At the start of one helix of the target, a bacterial RelE/ParE family toxin from a type II toxin-antitoxin system, sits an arginine that met the starting minibinder through an aromatic ring, a backbone hydrogen bond and a salt bridge at once.

Target sequence: MSEGPPSPSYEIRVERAAAKALAKRVRQEDAERIRRAIDDLAAEPRPPQSIELRGREGRRLRVGDYRVIYEVDDDELIVTVLGVGHRRDVYR

Starting binder: EKKSVLKITFDNGIRVVFKDPSPEDIEDLKNFVKKMSGKKGVKHIKVETSIGPIEITIKDLDEIFKILDELKEEIKKEKEKKQ

Backbone model:
């Protein structure tokens, strides 16, 4: 069986703020887990671990003690990761 | 001339874009790449600069850092020339 994945995949873009958060404030093991979770968004942008943000555009993906804030553009097939934070640092 | 766009595309299609990066942003980006490569690493990293795309495999991490260091020095020189 040599066929690749049949479904279209989303392009994933990581904004500067999210990349800097991953670089500076996330341990390597957590960063790997977050990377895999973000990678999985390409095939399934609305997984069960993700919910819509209240009162604003975008979604929140839970990965362990971290939250990934992102938006999905179904017309362009783009997922844009806007931020990564520890659940305690993401204050209401 | 004034706008540099640094794009890193990982093997799995994830992209990071820094528009008009500072020298500090370059250092943060190096740490980001190191963390995202992990123990198993990323099989393929593509770096796009204002000069053009540069594709680098995981076994060339030192080469990526060398390119990023060169970009950082270019950014510093541009700021010094404006004085």
């Amino acid at each position: 069986m040599s066929e690749g994945p049949p479904s279209p995949s989303y392009e994933i873009r990581v904004e500067r703020a999210a990349a800097k958060a991953l670089a500076k404030r996330v341990r390597q093991e957590d960063a790997e887990r977050i990377r895999r979770a973000i990678d999985d968004l390409a095939a399934e942008p609305r997984p069960p671990q993700s919910i819509e943000l209240r009162g604003r555009e975008g979604r929140r993906l839970r990965v362990g003690d971290y939250r990934v804030i992102y938006e999905v553009d179904d017309d362009e097939l783009i997922v844009t990761v806007l931020g990564v934070g520890h659940r305690r640092d993401v204050y209401r | 001339e004034k706008k540099s766009v640094l794009k890193i595309t990982f093997d799995n299609g994830i992209r990071v874009v820094f528009k008009d990066p500072s020298p500090e942003d370059i250092e943060d980006l190096k740490n980001f790449v190191k963390k995202m490569s992990g123990k198993k690493g990323v099989k393929h990293i593509k770096v796009e600069t204002s000069i053009g795309p540069i594709e680098i495999t995981i076994k060339d991490l030192d080469e990526i850092f060398k390119i990023l260091d060169e970009l950082k020095e270019e950014i510093k020189k541009e700021k010094e020339k404006k004085q």

All structures and binding changes described here are a computational model's predictions, not experimental observations.

That arginine, the target's Arg16, lay where the two halves of the interface joined. The binder's second strand paired with the target's backbone at Ile12 and Val14. Its first helix presented acidic side chains to the target's Arg16, Lys20 and Lys24, then ran on toward Arg35. Mutations always refer to the binder.

## Design 1: N12S+N31T

The binder's Asn12, in a loop, hydrogen-bonded to target Asp39, while its helical Asn31 rested against target Ala23. The predicted effect on affinity was beneficial, and both mutations were kept. Serine and threonine preserved those contacts, and the backbone of binder Lys35 gained a hydrogen bond to target Gln28. Neither mutation can be credited alone.

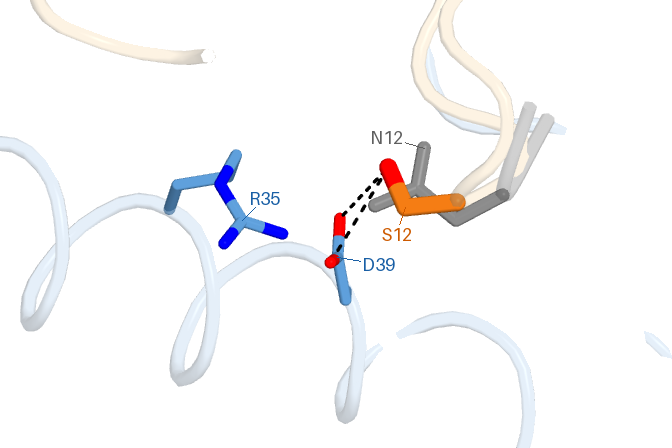
N12S beside target Arg35 and Asp39, with the old side chain gray, the new one orange and target residues blue. Each close-up shows one of several predicted models, with close polar atoms joined by dashes; only those that persist from model to model count as bonds in the text.

## Design 2: M36Y

Met36, on the binder's first helix, lay against target Arg35 and bonded to it through its backbone. Predicted binding seemed level with the best design so far, so methionine stayed. Tyrosine also reached the target's Leu22, Ala31 and Ile34 and bonded to the Leu22 backbone, but the bond to target Gln28 disappeared, perhaps offsetting the gain.

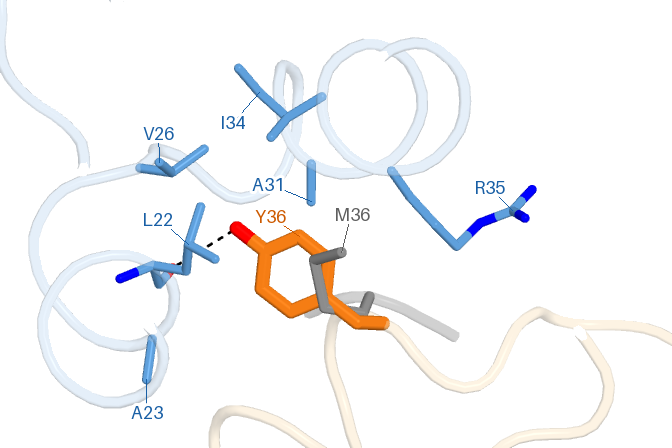
M36Y among target Leu22, Ala31, Ile34 and Arg35.

## Design 3: S12Y

The binder's Ser12 hydrogen-bonded to target Asp39. Tyrosine here was predicted to disfavor binding and was dropped. The ring lay against target Arg35 and Asp39 without that bond, suggesting that a small polar group suited this charged spot better.

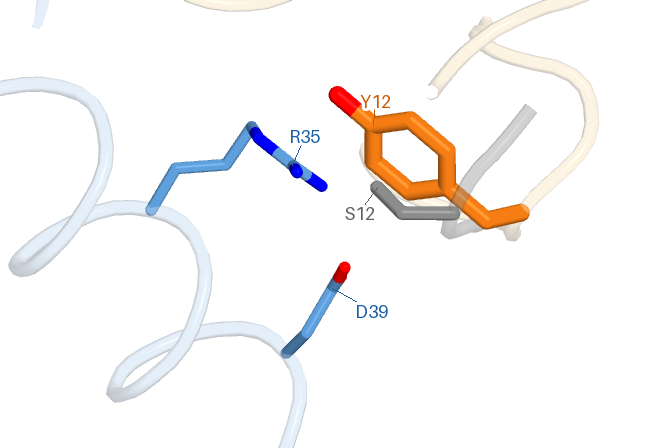
S12Y beside target Arg35 and Asp39.

## Design 4: V42D

Val42 sat in a binder loop with no lasting target contact. The V42D change helped modelled binding and was carried forward. Aspartate found no stable partner either, and the bond to target Gln28 was lost, so these contacts did not explain the gain.

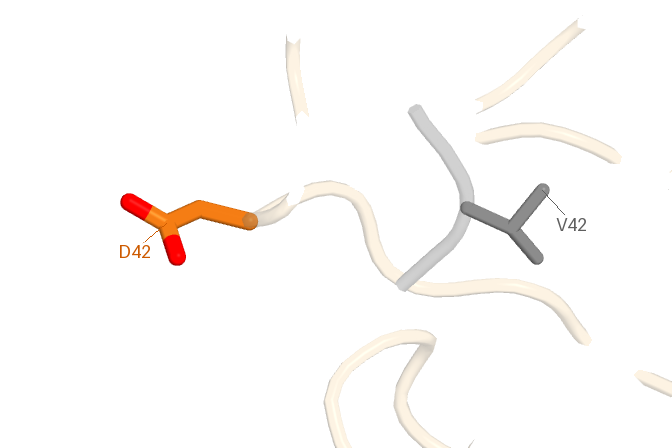
V42D, with the old binder laid onto the new pose and no target residue near enough to draw.

## Design 5: K39G

The binder's Lys39, also in a loop, had no consistent hold on the target. No effect on affinity was expected from glycine, and lysine remained. Glycine grazed target Arg35 and the bond to target Gln28 returned, apparently counting for little.

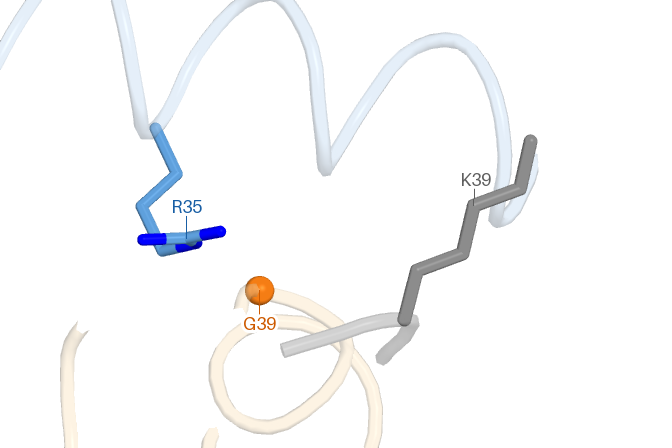
K39G near target Arg35, with the old binder laid onto the new pose.

## Design 6: I14V+K19W

On the binder's second strand, Ile14 touched target Ile12, and the Lys19 backbone bonded to target Arg16. Computed binding was weaker than for the best design so far, and the pair was discarded. Both contacts survived, leaving the cause unclear; valine may have filled less space, or tryptophan added bulk without a partner.

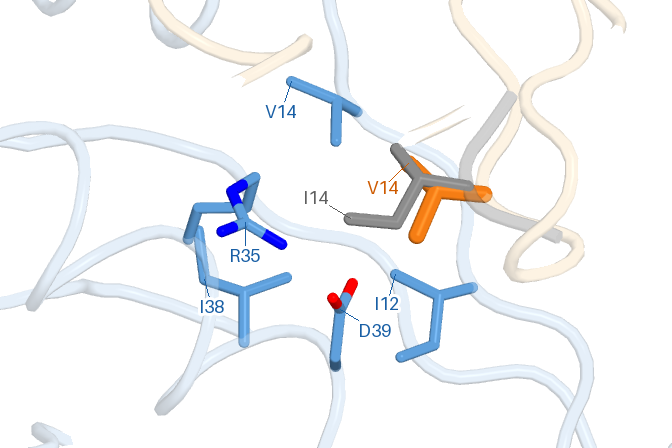
I14V among target Ile12, Val14 and Ile38.

## Design 7: E24I+D25V

The binder's helical Glu24 formed a salt bridge with target Lys24, and its Asp25 with target Arg16 and Lys20. Hydrophobic replacements strongly disfavored predicted binding and were rejected. The variant could not be placed reliably, probably because the target's basic patch had lost complementary charges.

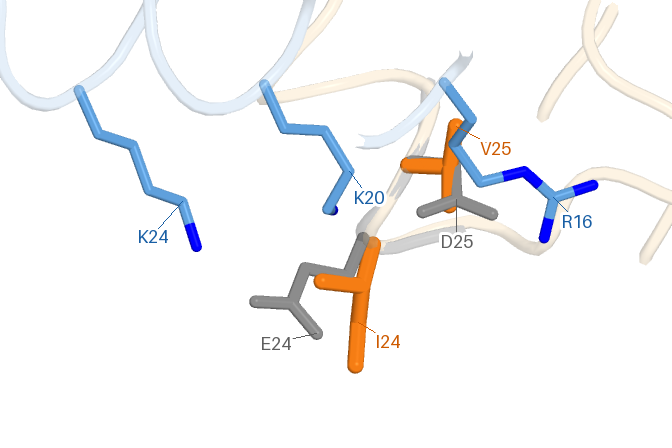
E24I+D25V laid onto the earlier design's pose, near target Arg16, Lys20 and Lys24.

## Design 8: D28A+K35H

Binder Asp28 formed salt bridges with target Lys20 and Lys24. Along the same helix, Lys35 bonded to the backbone of target Ala23 and Val26. The change badly hurt computed binding and was not kept. Alanine touched target Lys20 but made no salt bridges, histidine bonded to the target's Leu22 backbone instead, and binder Ser12 let go of target Asp39. Either mutation could have been costly.

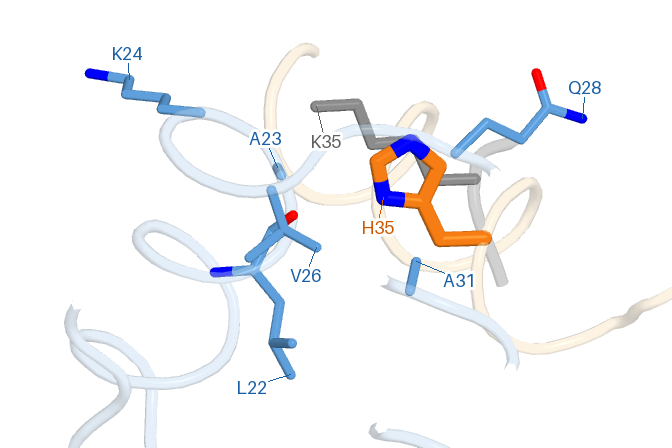
K35H among target Leu22, Ala23, Val26, Gln28 and Ala31.

## Design 9: I14L+V16T

In the paired strands, binder Ile14 touched target Ile12, and binder Val16 touched target Val14. The modelled effect on affinity was favorable, and both mutations were adopted. Leucine spanned both target residues, while threonine kept valine's packing and added a hydrogen bond to the Val14 backbone. Binder Phe10 also met target Arg35, and the backbone of binder Lys39 bonded to target Glu32. Together the mutations probably seated the strand more snugly.

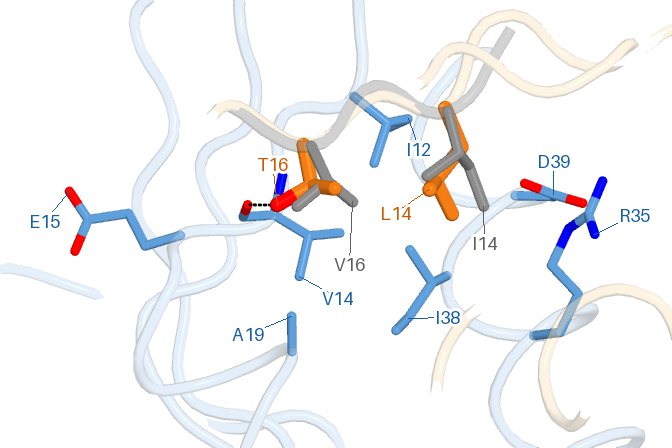
I14L+V16T facing target Ile12, Val14, Ala19 and Ile38.

## Design 10: T16G+D20Q

Binder Thr16 held target Val14, while the binder's loop residue Asp20 only brushed target Arg16. Predicted binding fell below that of the best design so far, which stood. Gln20 gained a backbone bond to Arg16, but glycine hardly reached Val14, and binder Phe18 left target Lys20. Glycine's missing side chain and poor strand propensity were plausible causes.

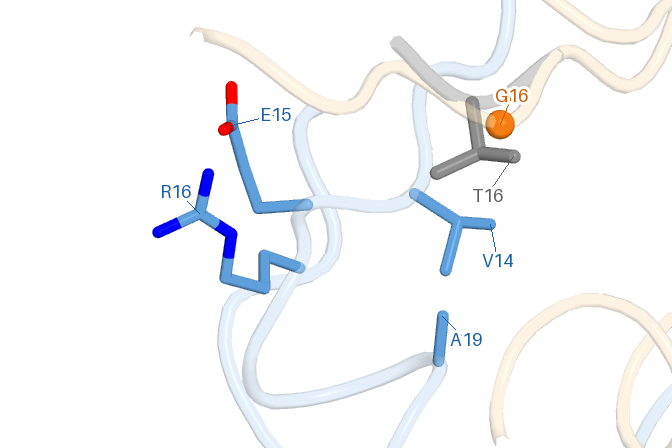
T16G near target Val14, Glu15, Arg16 and Ala19.

## Design 11: V17E+K39G

The binder's strand residue Val17 grazed target Val14, and its Lys39 backbone bonded to target Glu32. The pair had a neutral influence on predicted binding and was set aside. Both contacts persisted, as one might expect when one is marginal and the other needs no side chain.

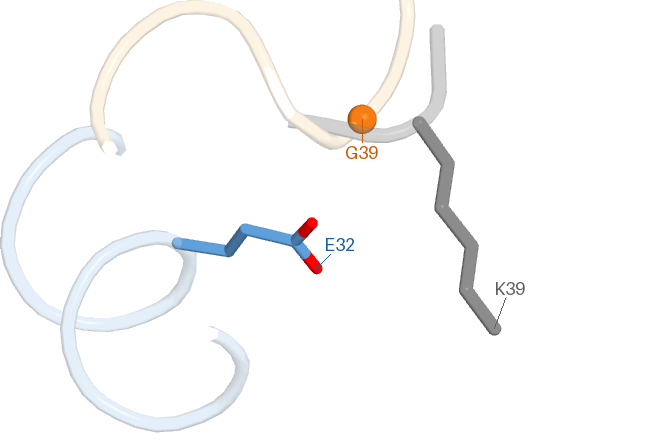
K39G beside target Glu32.

## Design 12: V17K+D25R

Binder Val17 lay at the fringe of target Val14, whereas binder Asp25 paired with target Arg16 and Lys20. The change was predicted to hurt binding severely and was dropped. No dependable arrangement of the complex emerged. Arginine facing positive charges was the likelier cause, although V17K was not tested alone.

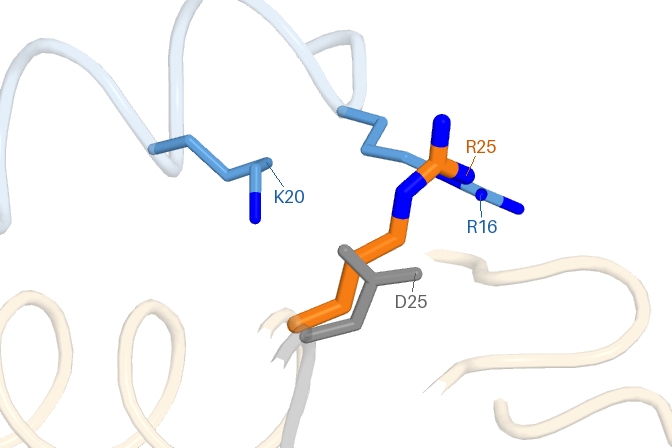
D25R laid onto the earlier design's pose, near target Arg16 and Lys20.

## Design 13: T16F+D28W

Binder Thr16 bonded to the target's Val14 backbone, and binder Asp28 bridged target Lys20 and Lys24. The expected effect on affinity was strongly detrimental, and neither mutation was retained. The binder's position became uncertain. Large rings presumably crowded the interface while removing its polar links.

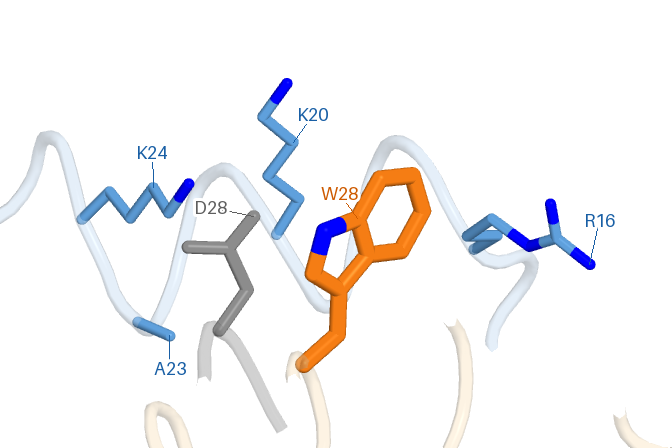
D28W near target Arg16, Lys20, Ala23 and Lys24.

## Design 14: K35A+D42Q

Binder Lys35 bonded to the backbone of target Leu22, Ala23 and Val26, and binder Asp42 by now formed a salt bridge with target Arg35. Computed binding was far weaker than for the best design so far, so both residues stayed. The variant lost all those bonds, along with the contacts from binder Phe10 and Ser12 to Arg35 and from binder Lys39 to target Glu32. Lysine's amine probably capped the end of the target helix, which alanine cannot do, though the lost salt bridge may also have mattered.

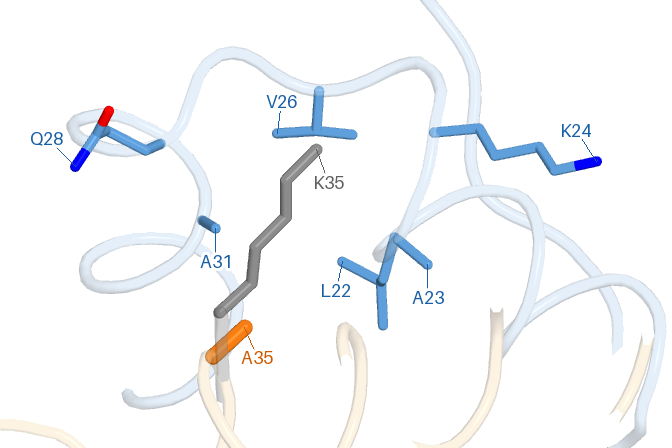
K35A among target Leu22, Ala23, Val26, Gln28 and Ala31.

## Design 15: L6V+R15S

Leu6, on the binder's first strand, made no regular target contact. Binder Arg15 paired through its backbone with target Ile12 and Val14, and formed a salt bridge with target Glu11 while lying against target Arg13. The mutations favored predicted binding and were carried forward. Val6 still had no partner, and serine kept only the backbone pairing. Relief of repulsion from Arg13 may have outweighed the lost salt bridge, but the mutations were not separated.

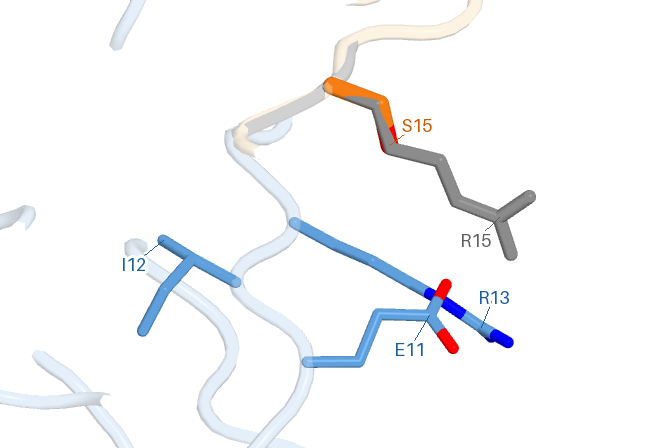
R15S beside target Glu11, Ile12 and Arg13.

## Design 16: H44Y+E78D

Neither His44, in a binder loop, nor Glu78, on its second helix, engaged the target steadily. The change was neutral for modelled binding and was not adopted. The replacements stayed unengaged, and a new salt bridge from binder Asp11 to target Arg35 brought no evident benefit.

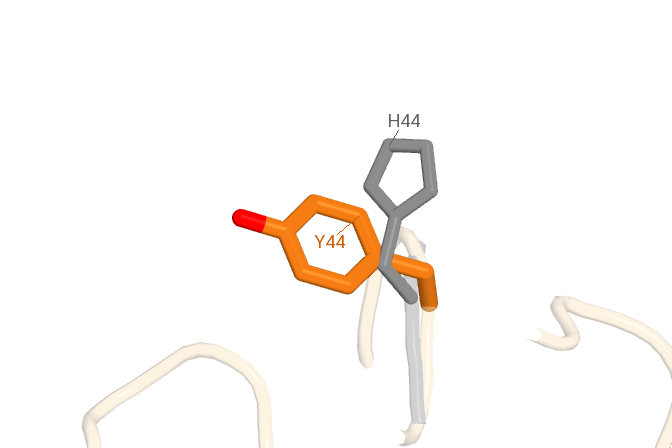
H44Y, with no target residue close enough to draw.

## Design 17: T57S

Thr57, on the binder's fourth strand, had no stable target partner. No effect on affinity was predicted, and threonine was retained. Serine had no partner either, so the missing methyl group probably mattered little.

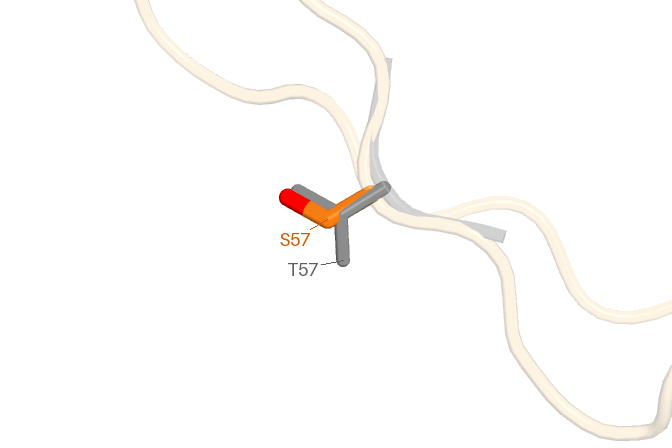
T57S, with no target residue within drawing range.

## Design 18: H44Y

The binder's His44, lacking any persistent target contact, was now mutated alone. Predicted binding seemed even with the best design so far, which was left unchanged. Tyrosine stayed off the interface, and binder Asp11 again paired with target Arg35, suggesting that an extra salt bridge need not add affinity.

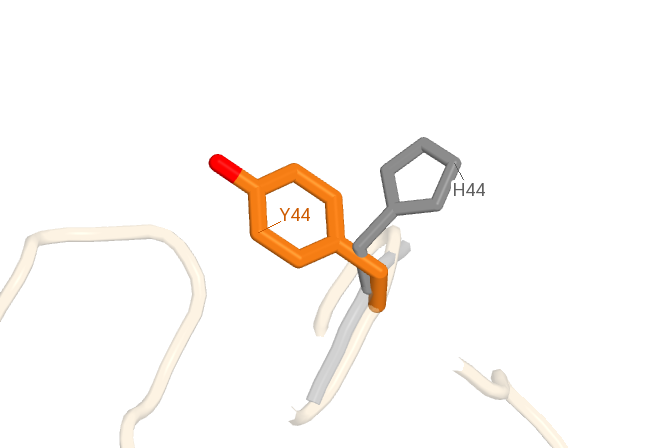
H44Y alone, with no target residue near enough to show.

## Design 19: T16I+K35Q

Binder Thr16 bonded to the target's backbone at Val14, and binder Lys35 did so at Ala23 and Val26. The pair strongly disfavored computed binding and was rejected. Isoleucine touched target Val14 and Ala19 without the hydrogen bond, and glutamine bonded only to the target's Leu22 backbone. Binder Phe10 and Phe18 also lost target Arg35 and Lys20, respectively. The new packing apparently could not replace the polar anchors.

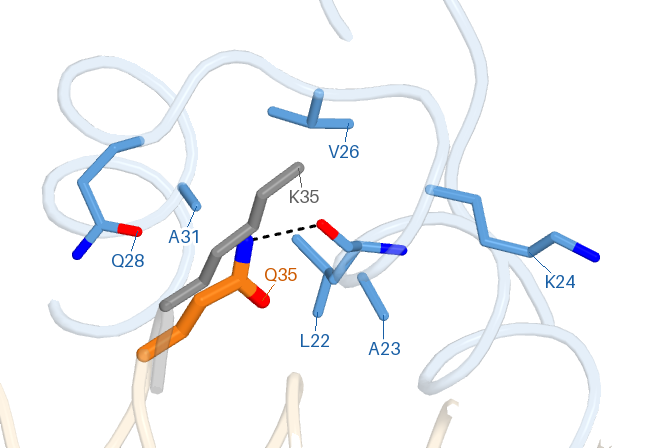
K35Q among target Leu22, Ala23, Val26, Gln28 and Ala31.

## The resulting binder

The best design overall was design 15, carrying L6V+N12S+I14L+R15S+V16T+N31T+V42D. It was predicted to bind far better than the start, with a confidently modelled interface.

Final sequence: EKKSVVKITFDSGLSTVFKDPSPEDIEDLKTFVKKMSGKKGDKHIKVETSIGPIEITIKDLDEIFKILDELKEEIKKEKEKKQ

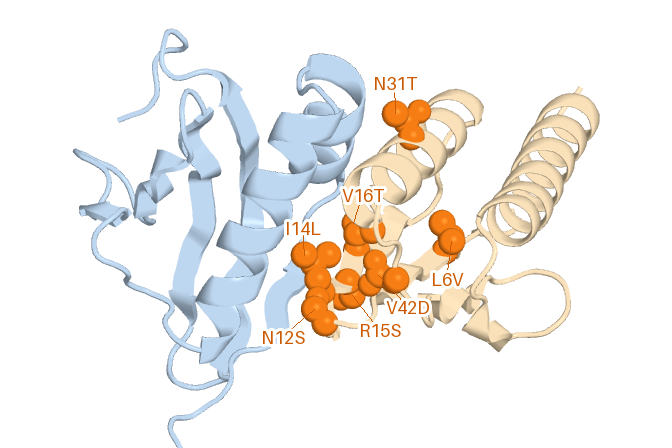
The whole final complex, with the target pale blue, the binder pale orange and side chains that differ from the start as orange spheres.

## What this target wants

The predictions favor a binder strand paired with the target's Ile12 and Val14, carrying leucine at position 14, serine at 15 and threonine at 16, whose hydroxyl reaches the target backbone. In the preceding loop, they favor a small hydrogen-bonding residue at 12, facing target Arg35 and Asp39.

On the binder's helix, they favor acids at 24, 25 and 28 against the target's Arg16, Lys20 and Lys24, and lysine at 35 to reach the target backbone at Ala23 and Val26. The binder's Phe10, Phe18, Thr31, Phe32 and Met36 supply the surrounding packing, although the phenylalanines were never varied. Aspartate is preferred to valine at binder position 42, near target Arg35.

Much of this evidence came from paired mutations, so individual contributions remain uncertain. With that limit, the predictions argue against neutralizing or reversing the binder's acidic patch, replacing its Lys35, putting a bulky ring at 12, or giving up the hydroxyl at 16.